# A minibinder against a single-stranded DNA-binding protein

The starting design is a 94-residue minibinder that lays its third strand alongside a strand of its target, a single-stranded DNA-binding protein from Micromonosporaceae.

Target sequence: MSLFTCIVEGRLTASPQTGHTRDGREYVQFPIVHRDRYRDHSGKWVDTRAMFFEVMCWGDLATRARNLTRGDQVLVEAGQLLPYLNDSDMPSLKVQARNLSVSMRFTDAHAGTAVKARRGDIVTTPDGEQYAAHLYPEVTTDPQLLHR

Starting design: GSVSAEITFDEIDEKKGLLTIILIIEVAGEMVLLNIHAESDKKQYLEEIAQGVKEASDAFLEKSKGKSKKEQVELIKEALDAIMGLHDEVAKKN

Predicted complex (target, then binder):
């Protein structure tokens, strides 16, 4: 079995923005910046210039990517790489994501199967406090707290 | 303007069946860094991927000499498309 992957890594410089194609397909896009270091011929560490990529996500990946925020560190498995000249006549790169991961190098992460709250659902805490579930999404991701 | 394409790192770990390539392409002061990873139990596959990346980068450098910035960006796309298509080409042969 053979596997091939092209990865770009970076930190969001702005929160994701949603958009729609002309035929109504929803997408999410966000900018990332990457900076790296390498050892030159004399053995000295040198920083690369900052590299900016525009990441584009579709479908279920787009839906989940909306939860990212400025400053998040991500790994992007590239499905397609689209270089272009931007409005400032400078080369730029758009990356269509096949997959997207939050990097745990600098932060904790939680993988969860959230139960989506509906209007009228109520969360009751162990202390007996009650909340309207659709107004407090961070509370409603725990199915043990959700009452339907 | 200035143009470069450089493989700054490549390594085949034959025991683990892993290939890692770092390719940096620069046009007009803007850089693109690609981390390319491949895994196979077939050494020939890994060698052909590495050769394909090298050929794509070399072809870009040769074709981009004396070209405008717009033409160089189009040639980058050609090189990236060739690289991103290597798996399908090489896996079919092997």
């Amino acid at each position: 079995m053979s596997l091939f992957t092209c990865i770009v890594e970076g930190r969001l410089t702005a929160s994701p923005q949603t958009g729609h194609t002309r035929d109504g397909r929803e997408y999410v896009q966000f900018p990332i910046v990457h900076r790296d270091r390498y050892r030159d011929h004399s053995g000295k560490w040198v920083d690369t210039r900052a590299m900016f990529f525009e990441v584009m996500c579709w479908g279920d990946l787009a839906t989940r990517a909306r939860n990212l925020t400025r400053g998040d560190q991500v790994l992007v498995e590239a499905g397609q790489l689209l270089p272009y000249l931007n409005d400032s006549d400078m080369p730029s790169l758009k990356v269509q994501a096949r997959n997207l991961s939050v990097s745990m190098r600098f932060t904790d992460a939680h993988a969860g199967t959230a139960v989506k709250a509906r209007r009228g659902d109520i969360v009751t805490t162990p202390d007996g406090e009650q909340y309207a579930a659709h107004l407090y999404p961070e509370v409603t991701t725990d199915p043990q707290l959700l009452h339907r | 303007g200035s143009v470069s394409a450089e493989i700054t790192f490549d390594e085949i770990d034959e025991k683990k069946g892993l290939l890692t390539i770092i390719l940096i392409i620069e046009v007009a002061g803007e850089m693109v860094l690609l981390n390319i990873h491949a895994e196979s139990d077939k050494k020939q596959y890994l060698e052909e991927i590495a050769q394909g990346v090298k050929e794509a980068s070399d072809a870009f450098l040769e074709k981009s000499k004396g070209k405008s910035k717009k033409e160089q960006v189009e040639l980058i796309k050609e090189a990236l498309d060739a690289i991103m298509g290597l798996h399908d080409e090489v896996a079919k042969k092997n």

Binder residues Asn35, His37 and Glu39 pair backbone to backbone with target Ile7, Thr5 and Leu3. Beside this seam, the binder's second helix covers a largely nonpolar target surface that includes Leu81, Pro83, Leu85 and Pro91.

Every structure and outcome here is computed, with no experimental confirmation. Each round makes one substitution in the template, meaning the best binder so far.

## Around the target's Asp89 and Asp36

In round 1, Lys69→His is predicted to impair binding. Lys69, on the second helix, rests against target Leu85 and Pro91 and gives target Asp89 both a salt bridge and a hydrogen bond to its backbone. Histidine only grazes Leu85 and Asp89, probably for lack of reach, so lysine stays.

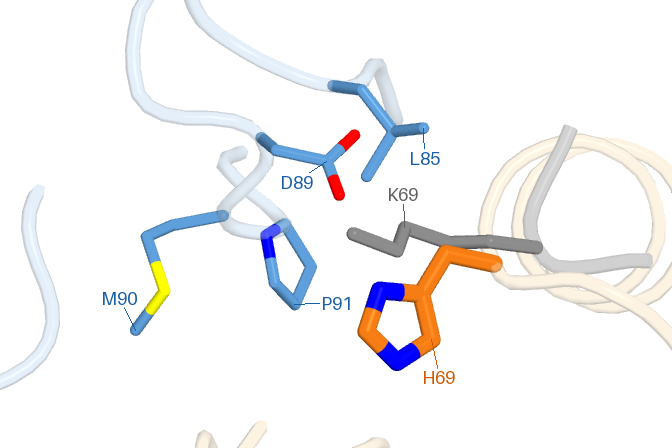
Lys69→His, with the old side chain gray, the new one orange, and target Leu85, Asp89, Met90 and Pro91 blue. Each close-up shows one of several predicted models, with close polar atoms joined by dashes; a bond that most other predictions lack is treated as absent in the text.

With Leu33→Lys in place in round 2, the binder is predicted to outbind the template. Lysine keeps leucine's contact with target Met51 and adds a salt bridge to target Asp36, so a hydrocarbon stem with a charged tip seems to suit this mixed surface. Nearby, binder Val32 gains contact with target Phe53, and binder Asn35 adds a hydrogen bond to the backbone of target Ile7. Lys33 is carried forward.

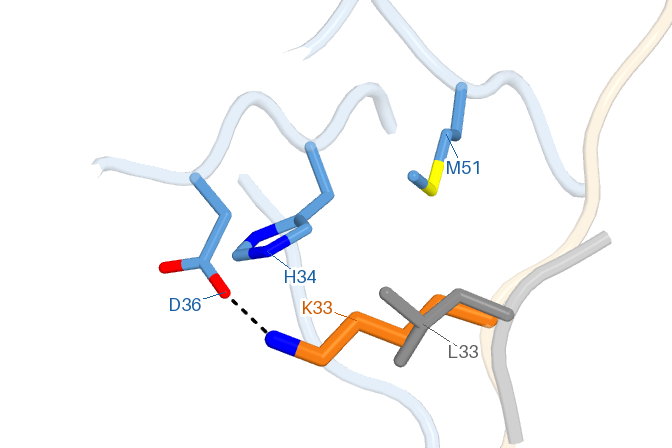
Leu33→Lys beside target His34, Asp36 and Met51.

Round 3, Glu30→Arg, is predicted to leave binding about unchanged. Either side chain lies against target Met90 and Pro91, which suggests that charge matters little here. Binder Met84 picks up a contact with target Phe4, but the template keeps Glu30.

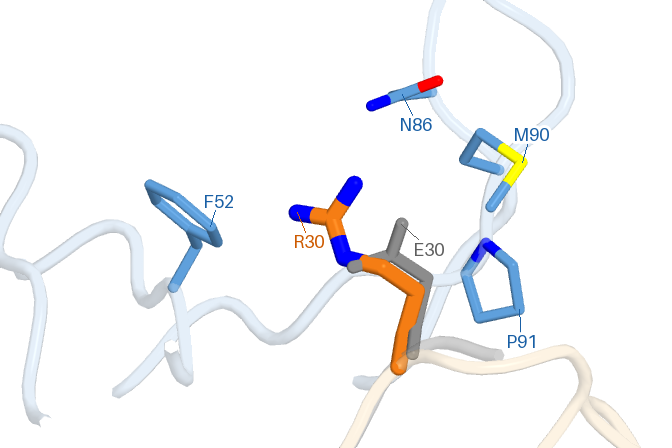
Glu30→Arg near target Met90 and Pro91.

Round 4 brings Lys69→Arg, and the modelled binder engages the target much as before. Arginine loses the salt bridge but preserves the packing on target Leu85 and Pro91 and the bond to the backbone of target Asp89. Set beside histidine, this suggests that reach matters more than the ion pair. Lys69 remains.

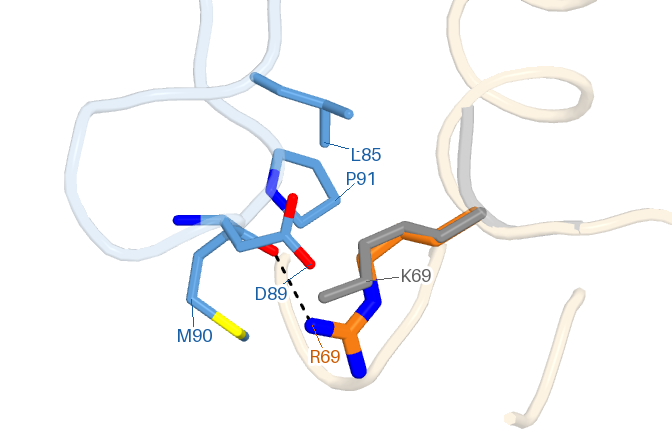
Lys69→Arg among target Leu85, Asp89 and Pro91.

## The middle of the paired strand

By prediction, Ile36→Gln in round 5 severely impairs recognition of the target. In the template, isoleucine sits against target Phe4 and Cys6; with glutamine, the binder cannot be placed reliably. Burying a polar amide on this nonpolar patch is plausibly costly, and Ile36 stays.

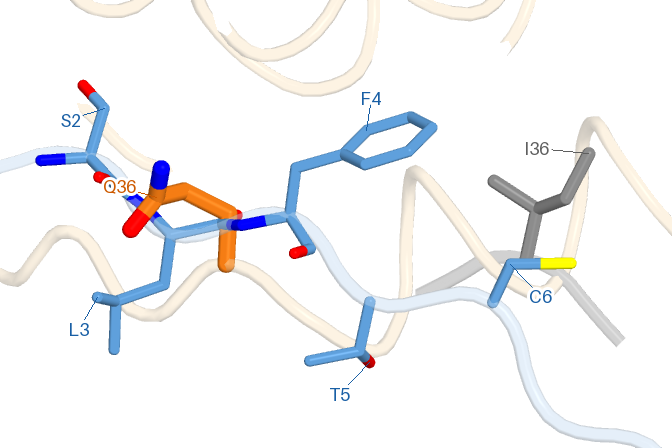
Ile36→Gln laid onto the earlier design's pose, near target Phe4 and Cys6.

The Leu34→Tyr variant of round 6 is computed to perform far worse than the template. Tyrosine keeps leucine's partners, target Cys6 and Leu81, and also reaches target Val8 and Val95. Binder His37 gains packing on target Thr5, while binder Met84 loses target Leu81. The bulky, polar-tipped ring may disturb the fit between strand and helix: more contacts need not mean a better interface.

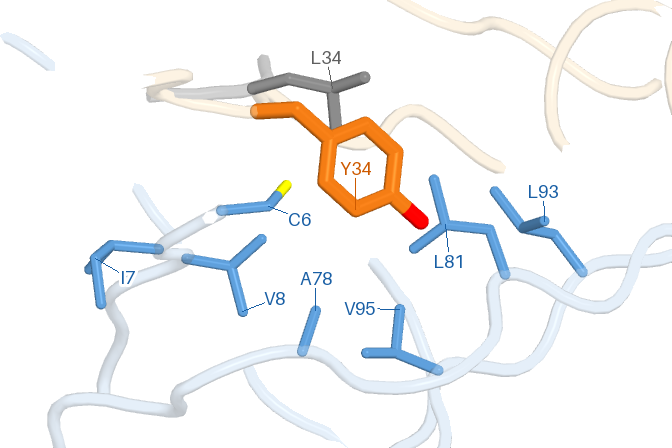
Leu34→Tyr among target Cys6, Val8, Leu81 and Val95.

In round 7, Lys33→His sharply weakens predicted binding. Histidine still touches target Met51, and it packs against and hydrogen-bonds to target His34, but the salt bridge to target Asp36 disappears. So do the contacts that binder Val32 and Asn35 gained with lysine. A short, mostly neutral ring apparently cannot stand in for the long cation.

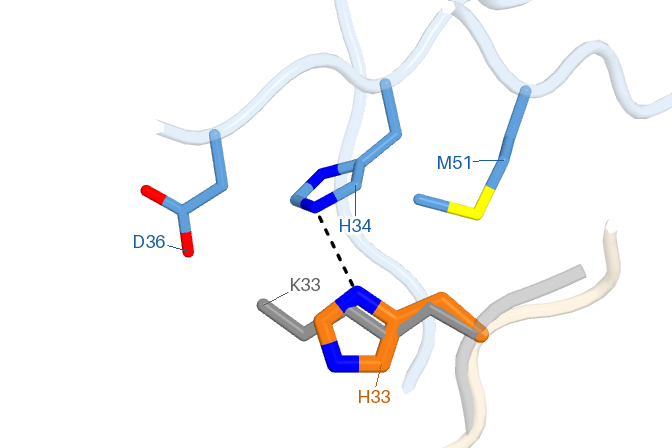
Lys33→His beside target His34, Asp36 and Met51.

With Asn35→Leu in round 8, the binder is expected to fall far short of the template. Asparagine pairs with target Ile7, packs against it and makes a further hydrogen bond to its backbone. Leucine is similar in size, but its side chain cannot hydrogen-bond, which may be why no trustworthy pose emerges.

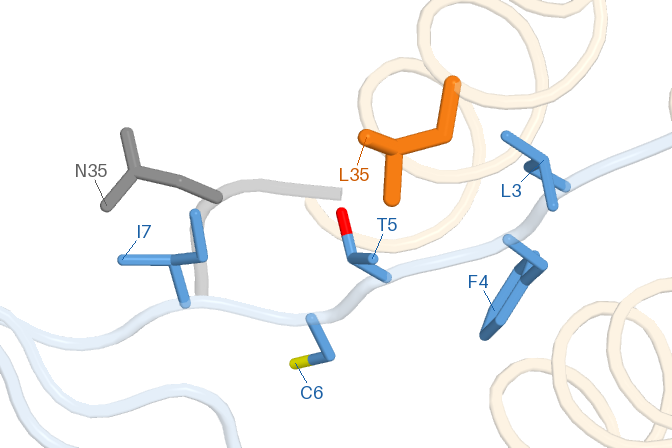
Asn35→Leu laid onto the earlier design's pose, near target Thr5 and Ile7.

## The target's amino terminus

Round 9, His87→Asn, is predicted to make a much poorer binder. His87, on the second helix, touches target Ser2 and Phe4, whereas the smaller asparagine reaches only Phe4. The ring may help seat the start of the target chain, although the contact change is modest for so large an effect.

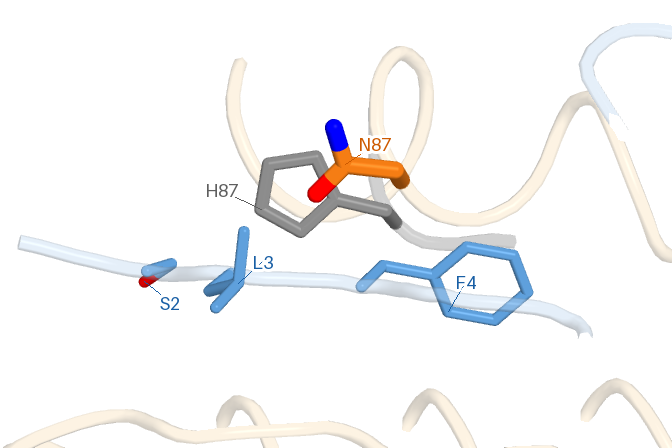
His87→Asn near target Ser2, Leu3 and Phe4.

Round 10 brings Ser40→Asp, and the modelled binder engages the target far less readily. Aspartate still touches target Ser2 but loses serine's hydrogen bond to it, and binder Val32 parts from target Leu93. A small hydroxyl, able to donate a hydrogen bond, seems to fit here better than a carboxylate.

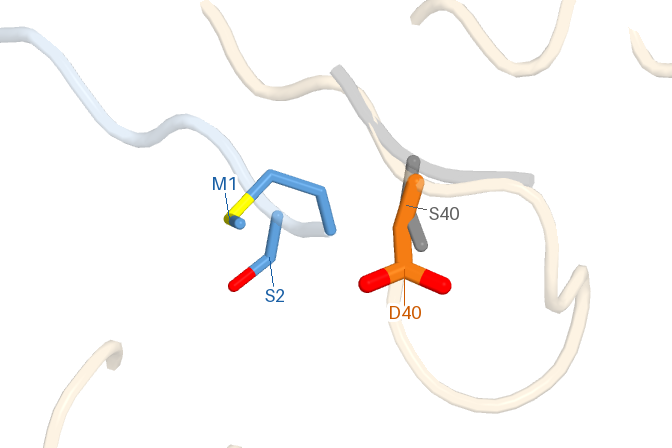
Ser40→Asp beside target Met1 and Ser2.

By prediction, Asp41→Ile in round 11 greatly impairs recognition. This binder loop residue only brushes target Met1, and the variant has no dependable pose, so the contacts do not explain the loss. Aspartate may support the loop's shape. The template still differs from the start only by Lys33.

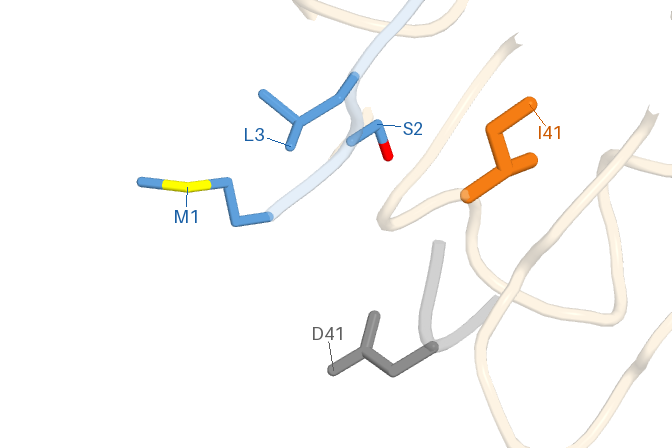
Asp41→Ile laid onto the earlier design's pose, near target Met1, Ser2 and Leu3.

## The second helix and the strand beside it

The Ile76→Leu variant of round 12 is computed to perform better than the template. Both isomers lie against target Pro83, and further along the helix binder Met84 gains contact with target Phe4. Leucine generally suits helices better than β-branched isoleucine, which may help, though the local contacts show no clear cause. Leu76 joins the template.

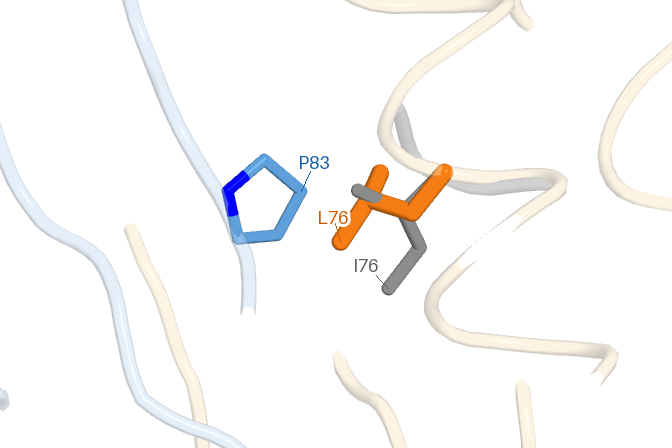
Ile76→Leu beside target Pro83.

In round 13, His37→Arg hardly moves predicted binding. Both residues pair with target Thr5 through the backbone, a bond that needs no particular side chain, which probably explains the tolerance. His37 is retained.

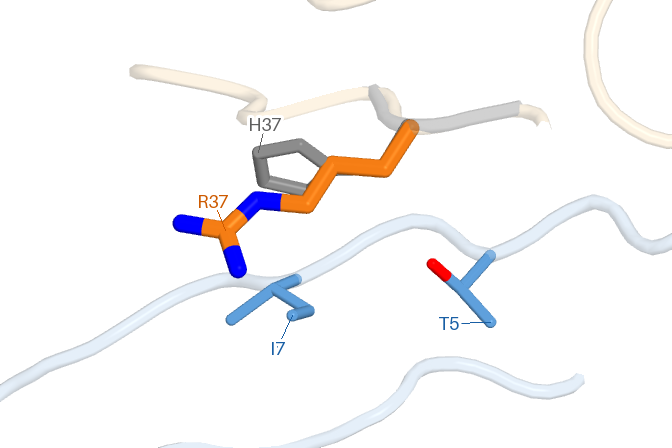
His37→Arg near target Thr5 and Ile7.

With Leu34→Lys in round 14, the binder is predicted to underperform the template by a wide margin. The pose changes: in place of leucine's packing on target Cys6 and Leu81, lysine hydrogen-bonds to target His34 and forms a salt bridge with target Asp36. The original nonpolar site probably cannot accommodate a charge. Together with tyrosine, this argues for a medium-sized hydrophobic residue.

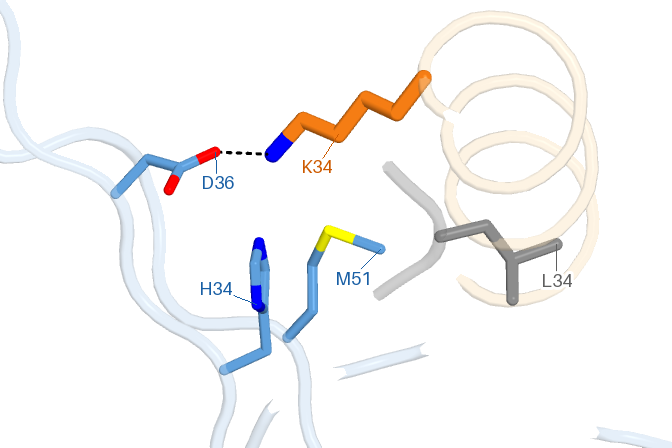
Leu34→Lys with the old binder laid onto the new pose, near target His34, Asp36 and Met51.

Round 15, Ala28→Ser, is expected to leave binding about the same. Both small residues touch target Pro91 from the loop before the binder's third strand. The hydroxyl finds no new target partner, and alanine stays.

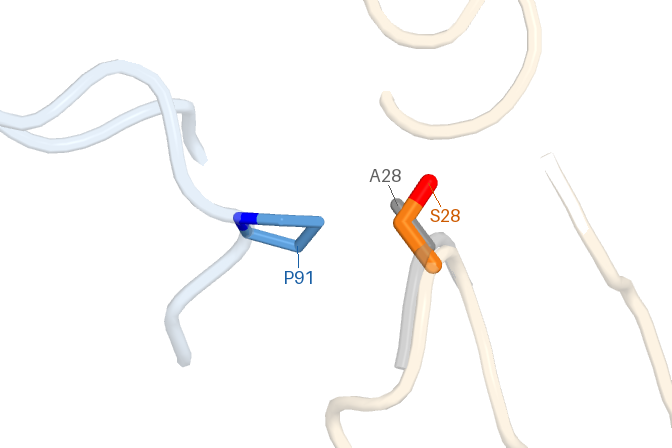
Ala28→Ser beside target Pro91.

Round 16 brings Asn35→Phe, and predicted binding drops steeply. As with leucine, no reliable placement is found. Two nonpolar replacements of different shape fare alike, suggesting that asparagine's amide helps secure the strand at target Ile7.

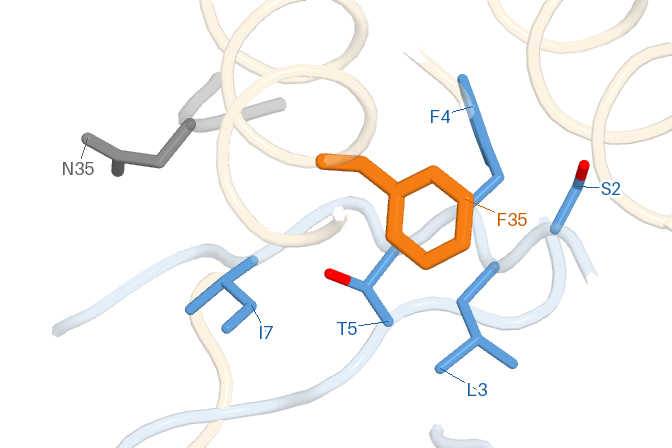
Asn35→Phe laid onto the earlier design's pose, near target Thr5 and Ile7.

## Around the target's Phe53 and Pro83

By prediction, Val32→Trp in round 17 enhances recognition of the target. Valine touches target Phe53 and Leu93. Tryptophan keeps both, extends to target Pro91 and Ser92, and hydrogen-bonds to the backbone of target Phe52. The indole seems to fill available space while putting its NH to use. Although binder Met84 loses its contact with target Phe4, Trp32 enters the template.

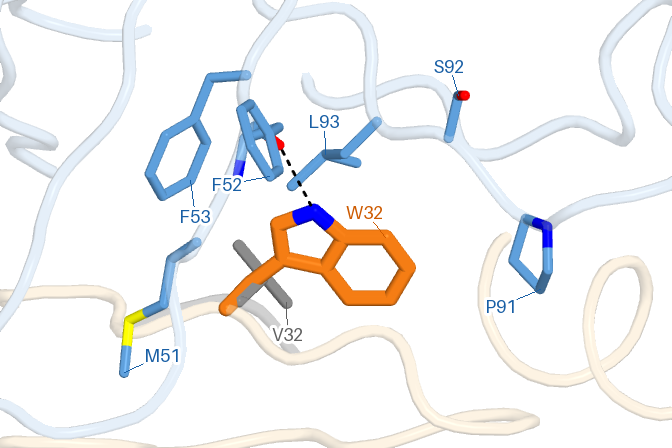
Val32→Trp among target Phe52, Phe53, Pro91, Ser92 and Leu93.

The Lys77→Ala variant of round 18 is computed to perform on par with the template. Alanine maintains the contact with target Pro83, so lysine's charged end looks dispensable. Binder Met84 regains target Phe4 without evident benefit, and Lys77 stays.

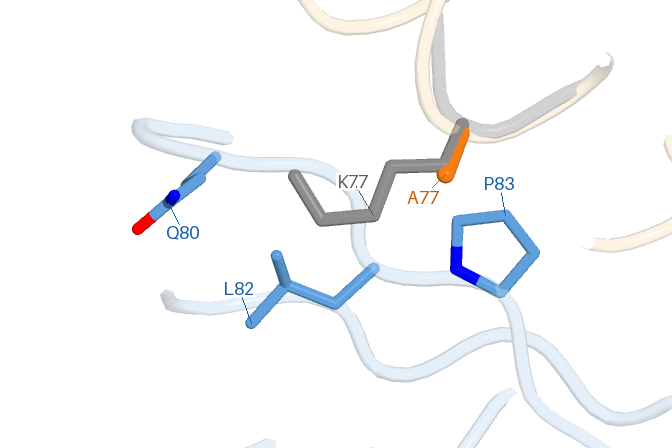
Lys77→Ala near target Gln80, Leu82 and Pro83.

## The whole interface

The best design combines Val32→Trp, Leu33→Lys and Ile76→Leu. It is predicted to bind far better than the start, with a confidently modelled interface.

Final design: GSVSAEITFDEIDEKKGLLTIILIIEVAGEMWKLNIHAESDKKQYLEEIAQGVKEASDAFLEKSKGKSKKEQVELLKEALDAIMGLHDEVAKKN

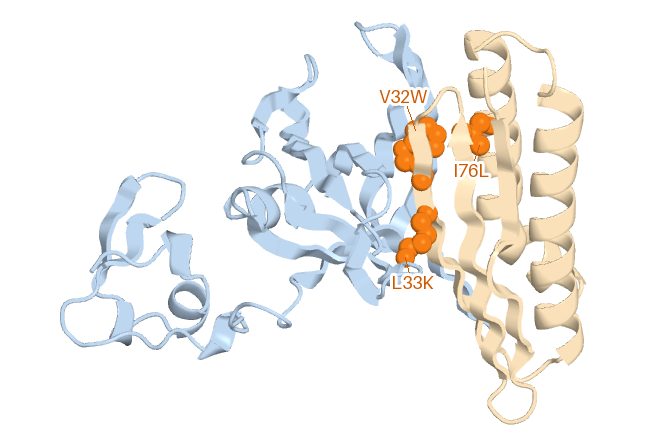
The final complex, with the target pale blue, the binder pale orange and side chains that differ from the start as orange spheres.

The predictions favor a binder strand paired with target Leu3, Thr5 and Ile7, with side chains matched to each face. On the nonpolar face, they favor a broad Trp32 against target Phe53 and Leu93, and aliphatic Leu34 and Ile36 over target Phe4, Cys6 and Leu81. On the other, they favor a long, positive Lys33 reaching target Asp36 and a polar Asn35 beside target Ile7.

Near the target's amino terminus, the preferred binder residues are Ser40, Asp41 and His87. Along the second helix, the predictions favor leucine at 76 and a long lysine or arginine at 69. Binder positions 28, 30, 37 and 77 each tolerate the one alternative tried.

The predictions argue against tyrosine or lysine at binder position 34, a polar amide at 36, nonpolar residues at 35, and histidine at 33 or 69. Charge in particular depends on placement: lysine improves predicted binding at 33, yet greatly weakens it one residue along, on the strand's opposite face.